Researcher: The surface in question belongs to Cas2, a CRISPR-associated endoribonuclease from Pseudomonadota, where a nanobody covers a helical face and the loops beside it.

The target sequence is: MIPQPEILMSVYLIAYDLVEEKKNAQIDYQRLWDELRRLGAHRTQLSTWLINVTNTPQELVEHFRDFVDHNDRIWVTKVFRGERWFVNAMAGTNKWLEANPPEPR

The starting nanobody is: QVKLQESGGGLVQPGGSLRLSCASSVPLSNINVAGWYRQAPGKQRELVAGISGGDDTTYADSVKGRFTISRDDAKNTVFLQMNSLTTEDTAVYYCNALAEVDGLRGLYWGQGTQVTVSS

In silico complex, binder last:
């Protein structure tokens, strides 16, 4: 019997650079932040968030690109258990990771 | 696995109304949050209205007071009632949901429904 591939949730790190220099730059960032919060993502650094979903990195990039300007940068990468380390993460990061444990590699 | 199907779009005159439907293949109790997005030609897709499982709603400033998002659990459907339409509301409208089935949470999109407001 050949095992069927399983659909699994993955923890992703989403990092961005909001490069656009506009008069209302904070309002533009607010659109992205509101969407990330609405989807249950957790902010762990000023421009870095964690999300735990079954989607692919491509699906996440394609979704969030609509909340930033065309020249802004977005990077999405999978986080694995035992393959990350941090210091001084924003409050709630350890609690979030306990509720959303990354899968092993 | 989770499927979302939009309907109710069409051609309408300025000042008119339309009601969009987003039918879910799973009970709405499985949906953590749903939203209606729209994309006009040459523009980025934008969130128009959102609704959570606790019935908290949000609206874009451009539609506040004119659009109402709602849900009907018996029909597994999320609705967008659109009143006082203007040509600026012309767009493809998409339903999107964060849904959790059997402990697996994912973001799902519908295929979109065209709304055209023209005199």

Modeller: All structures and binding outcomes here are computed predictions, not measurements. Numbering runs sequentially along each chain, without an antibody scheme. The binder's framework meets the target's helices around R38, H63 and D66, while its CDR3 runs past target T54 and N55.

Researcher: Binder L104, in CDR3, rests against target I7 and T54. Would L104F be a step backward?

Modeller: Yes, predicted binding worsens sharply, and no reliable pose emerges. Phenylalanine is also hydrophobic, but its rigid ring may fit poorly between these target loops.

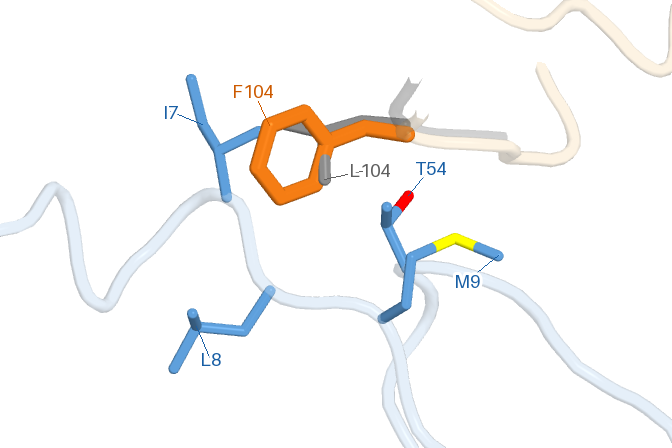
L104F beside target I7, L8, M9 and T54, with the old side chain gray, the new one orange and target residues blue. In every panel, a dashed line is a polar contact in that particular model; the description keeps to bonds found in a majority of the models.

Researcher: In CDR1, the backbone of binder A34 hydrogen-bonds to target R38. Is the binder worse after A34E than the best design so far?

Modeller: Yes, it is predicted to bind far worse, with no trustworthy placement. Glutamate might seem a natural partner for arginine, but the original bond uses the backbone, and a longer side chain may simply lack room.

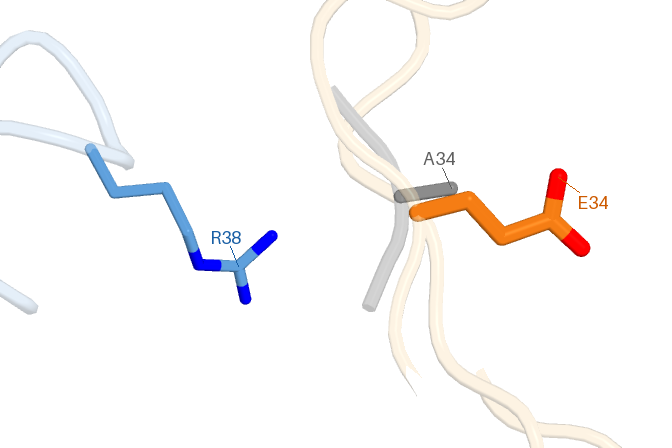
A34E beside target R38.

Researcher: Binder S52, in CDR2, has no lasting target contact, while binder L104 leans on target I7 and T54. Tighter or looser after S52T/L104G?

Modeller: Much looser, in the prediction, and the pose is uncertain. Glycine removes the packing side chain and may slacken the loop, though the threonine could also contribute.

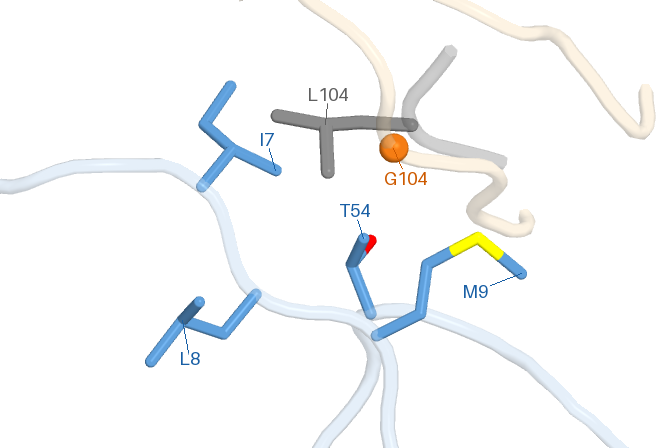
L104G beside target I7, L8, M9 and T54.

Researcher: Binder L98, in CDR3, sits against target L39. Should L98F be avoided?

Modeller: Yes, predicted binding drops steeply, leaving no dependable complex. The leucine-to-leucine contact may be too snug for an aromatic ring.

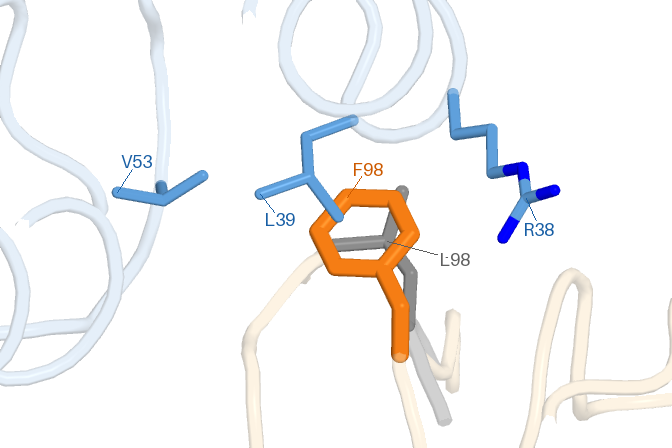
L98F beside target R38, L39 and V53.

Researcher: Besides that contact between binder L98 and target L39, binder G103 in CDR3 grazes target M9. What is the impact of L98E/G103F?

Modeller: Predicted binding strength decreases greatly, without a clear pose. A charge against a hydrophobic leucine is plausibly costly, as is replacing a flexible loop glycine, but this candidate cannot separate the two.

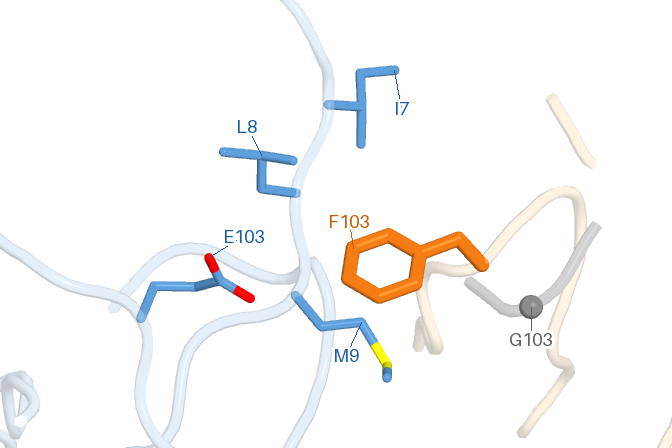
G103F, overlaid on the earlier design's pose, beside target I7, L8, M9 and E103.

Researcher: Suppose the best design so far acquires L98F/L104F, changing the leucines that meet target L39 and target I7 and T54, respectively. Which way would binding move?

Modeller: Most likely far downward, again with no settled pose. Each replacement is unfavorable alone, and nothing suggests that the rings compensate for each other.

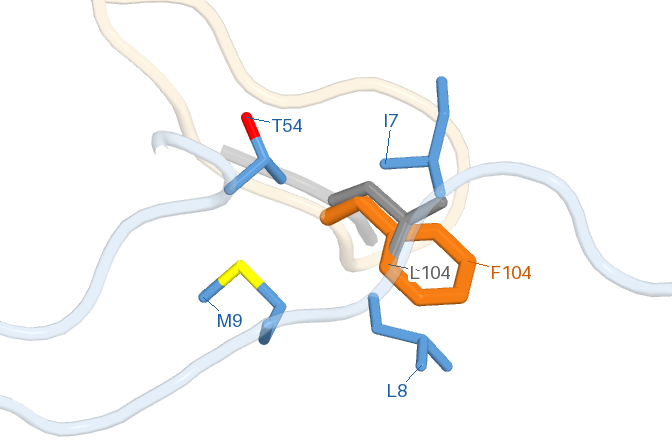
L104F beside target I7, L8, M9 and T54.

Researcher: Binder L107, in CDR3, nestles against target L39 and H63, and its backbone hydrogen-bonds to target N55. Would L107S set the binder back?

Modeller: Yes, a long way by prediction, and its placement becomes unreliable. Serine could still offer the backbone bond, so the likely loss is the hydrophobic bulk covering target L39.

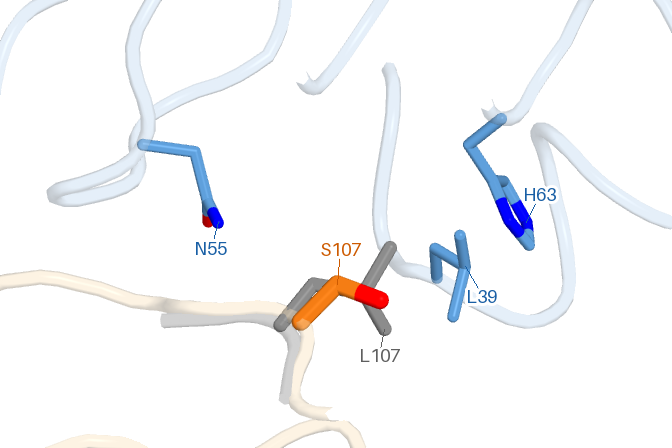
L107S, overlaid on the earlier design's pose, beside target L39, N55 and H63.

Researcher: Binder G106, in CDR3, only brushes target T54 and N55. Does G106K make a worse binder than the best design so far?

Modeller: No, it is predicted to bind better, and it is carried forward. The lysine lies against target N55, so its long side chain probably supplies contact that glycine cannot.

Elsewhere, binder Q44 now touches target D66, binder R45 forms a salt bridge with that aspartate, and binder N96 hydrogen-bonds to target R38. Binder R105 gives up its contacts with target M9 and N100. The benefit may therefore come partly from the whole interface resettling.

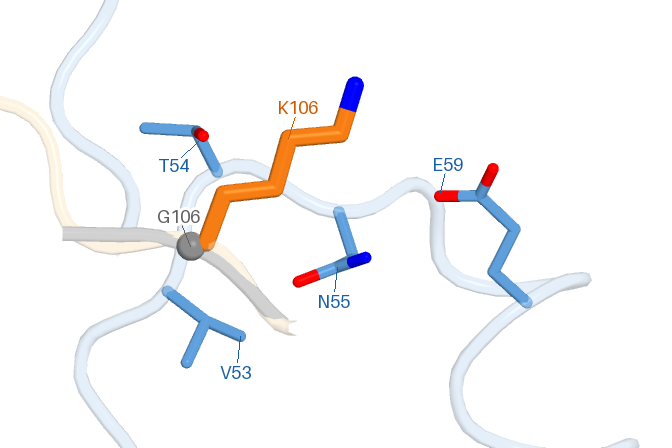
G106K beside target V53, T54, N55 and E59.

Researcher: In that design, binder G50 in CDR2 makes no consistent contact, and binder L104 lies against target L8 and T54. Does G50N/L104R give tighter or looser binding?

Modeller: Tighter, by prediction, so both replacements join G106K in the best design so far. Binder N50 rests on target R38 and hydrogen-bonds to it. Binder R104 stays against target T54, hydrogen-bonds to the backbone of target L8 and forms a salt bridge with target E103.

Asparagine's amide suits an arginine partner, while the flexible arginine at binder position 104 can both pack and reach an acidic group. Either replacement, or both, could explain the gain.

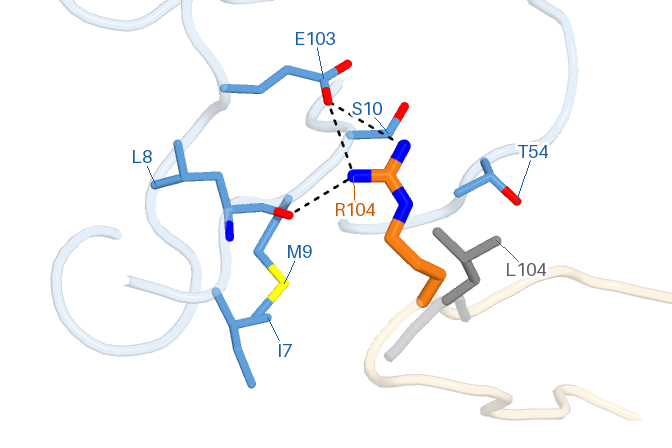
L104R beside target L8, T54 and E103.

Researcher: Binder L98 still meets target L39, and binder R105 in CDR3 hydrogen-bonds through its backbone to target T54. Should L98R/R105L be avoided?

Modeller: Yes, expected binding falls heavily, and no convincing pose remains. Arginine would put a positive charge beside target L39 and near target R38. That fits the poor showing of the other replacements for binder L98, although R105L may share responsibility.

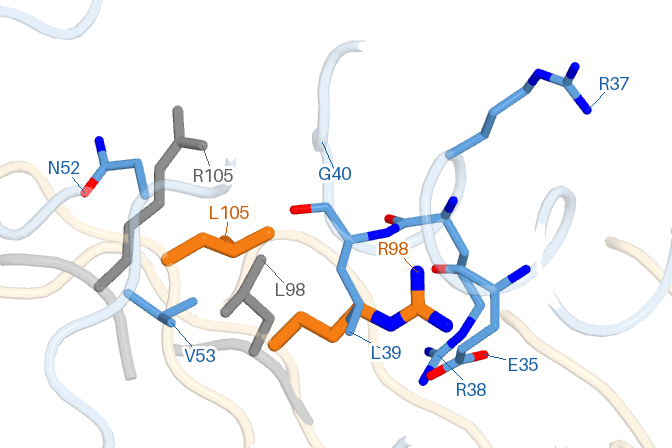
L98R/R105L, overlaid on the earlier design's pose, beside target R38, L39, N52 and V53.

Researcher: Binder N50 engages target R38, and binder R104 engages target L8, T54 and E103. How does N50G/R104G affect binding strength?

Modeller: It decreases in the prediction, plainly but not drastically. Binder G50 no longer holds target R38, and binder G104 merely skims target T54. Losing the hydrogen bonds and salt bridge probably explains the decline, though each position's share is unknown.

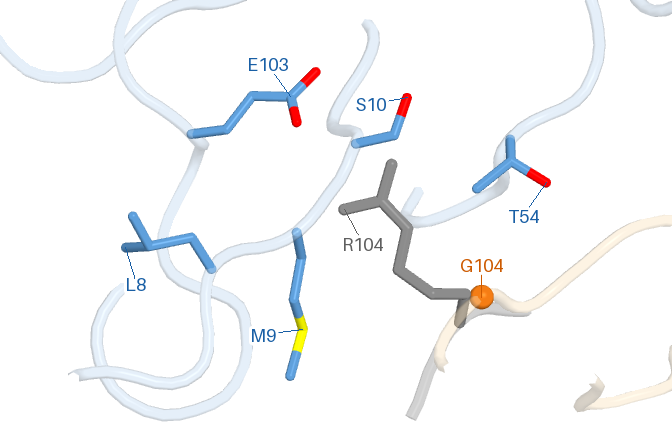
R104G beside target L8, T54 and E103.

Researcher: Binder R104 has those same contacts, and binder K106 lies on target N55. If the best design so far acquires R104Q/K106D, where does binding go?

Modeller: Steeply downward, most likely, with no credible pose. Glutamine cannot keep the salt bridge to target E103, and aspartate brings negative charge near target E59. The loop may prefer positive charge here, but the two effects are entangled.

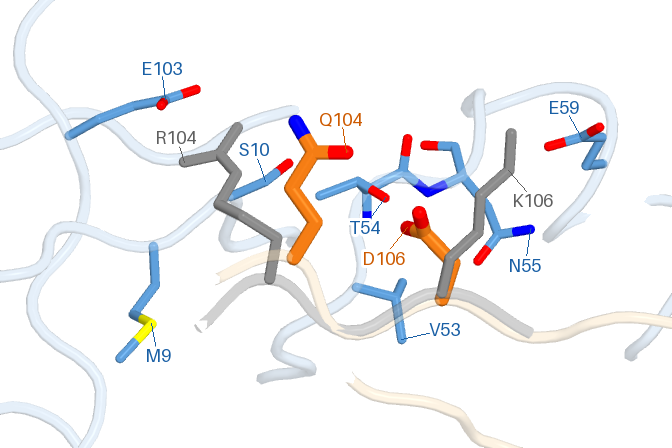
R104Q/K106D, overlaid on the earlier design's pose, beside target T54, N55, E59 and E103.

Researcher: Binder R105 holds target T54 through its backbone. Binder L107 covers target L39 and H63, with a backbone bond to target N55. Would R105N/L107I be a step backward?

Modeller: No, a predicted step forward, and both replacements are kept. Binder N105 preserves the bonding to target T54 and adds a hydrogen bond to the backbone of target N52. Binder I107 keeps its bond to target N55 and now fits against target L39, V53 and N55, leaving H63.

A short amide and a differently branched hydrophobe may seat the loop more closely, though neither is tested alone. The gain comes despite losing binder R45's salt bridge to target D66, binder R104's hydrogen bond to target L8 and binder W109's hydrogen bond to target H63.

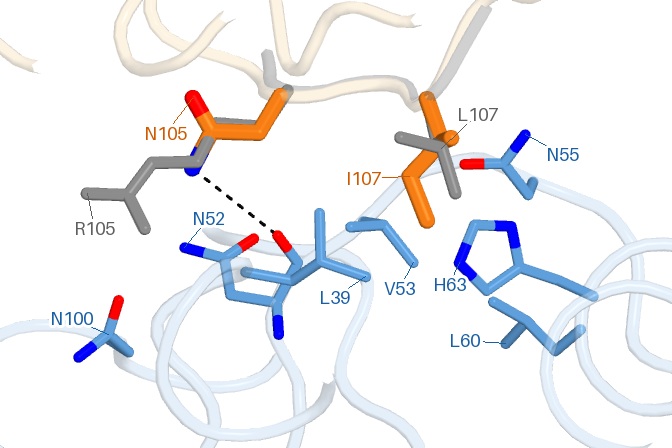
R105N/L107I beside target L39, N52, V53, N55 and H63.

Researcher: Binder N30, in CDR1, has no regular target contact, while binder N96, at the base of CDR3, hydrogen-bonds to target R38. Is N30S/N96G worse than the best design so far?

Modeller: Yes, it is expected to bind much worse and cannot be placed reliably. Glycine removes the amide that can hold target R38 and may loosen the loop's base. That makes N96G the likelier cause, without clearing N30S.

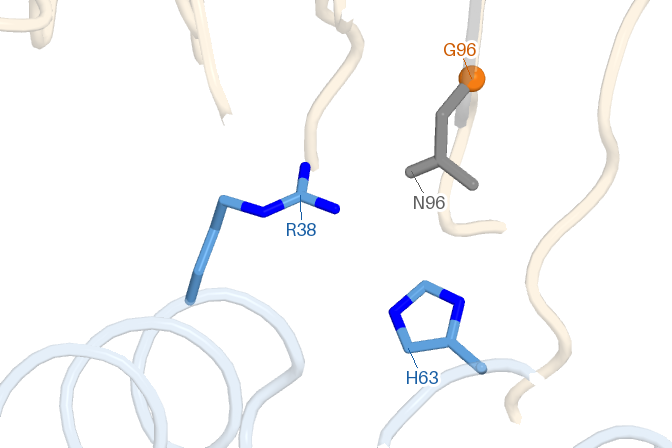
N96G, overlaid on the earlier design's pose, beside target R38 and H63.

Researcher: Binder V33, in CDR1, lightly touches target R38 and L39. Binder I107 fits against target L39, V53 and N55. Tighter or looser after V33W/I107V?

Modeller: Far looser, as modelled, with the pose in doubt. Tryptophan may crowd its site, while the shorter valine may leave a gap over the target's hydrophobic patch. Either could account for it.

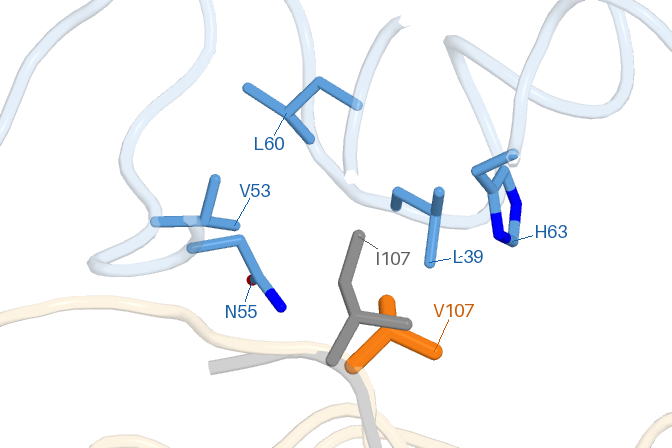
I107V, overlaid on the earlier design's pose, beside target L39, V53 and N55.

Researcher: Binder A34 now makes only faint contact with target R38, to which binder N96 hydrogen-bonds. Should A34Q/N96G be avoided?

Modeller: Yes, predicted binding drops markedly, and no firm pose appears. Glutamine evidently cannot stand in for the lost asparagine and, like glutamate earlier, may be too large there. N96G appears only in pairs, so its own cost remains uncertain.

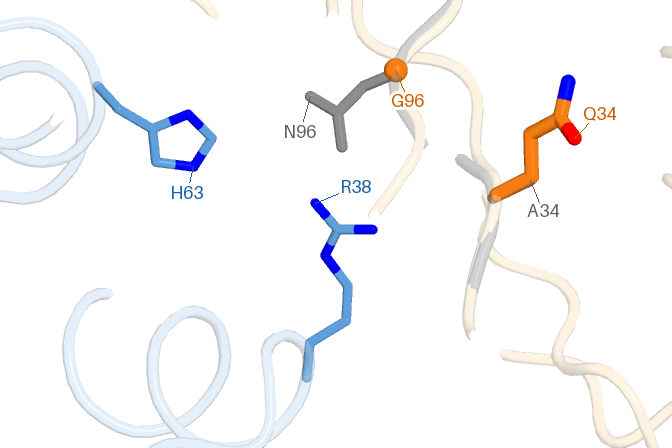
A34Q/N96G, overlaid on the earlier design's pose, beside target R38 and H63.

Researcher: Which design comes out best overall?

Modeller: The one carrying G50N/L104R/R105N/G106K/L107I. It has a confidently modelled interface and is predicted to bind far better than the start.

Its sequence is: QVKLQESGGGLVQPGGSLRLSCASSVPLSNINVAGWYRQAPGKQRELVANISGGDDTTYADSVKGRFTISRDDAKNTVFLQMNSLTTEDTAVYYCNALAEVDGRNKIYWGQGTQVTVSS

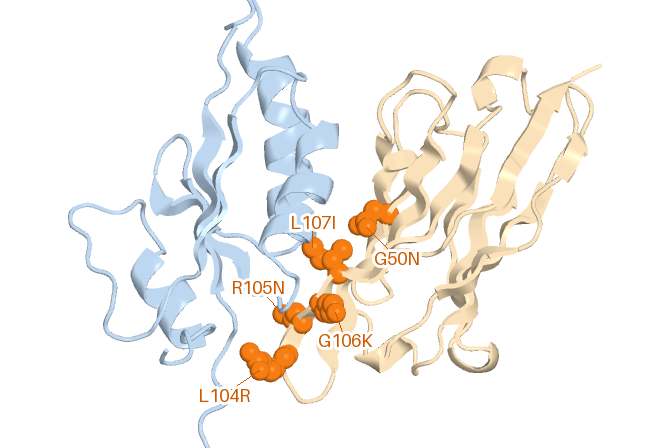
The whole final complex, with the target pale blue, the binder pale orange and side chains that differ from the start as orange spheres.

Researcher: What does this target want from a binder?

Modeller: The predictions favor hydrogen-bonding partners around target R38, supplied by binder Y37, N50 and N96, with Y37 also engaging target E35 and F67. Over target L39, they favor medium-sized aliphatic side chains: leucine at binder 98 and isoleucine at binder 107.

Along the target's N52 to N55 stretch, they favor CDR3 backbone hydrogen bonds, with asparagine at binder 105. On either side sit long, positive side chains: binder R104 reaching target E103, and binder K106 against target N55. The framework completes the interface, with binder Q44 and R45 at target D66 and binder W109 on target H63.

The predictions argue against phenylalanine at binder 98 or 104, glutamate at 34 and serine at 107. Less certainly, because the evidence comes from paired replacements, they also disfavor charge at binder 98, glycine at 96 or 104, aspartate at 106, valine at 107 and added bulk at 33 or 34.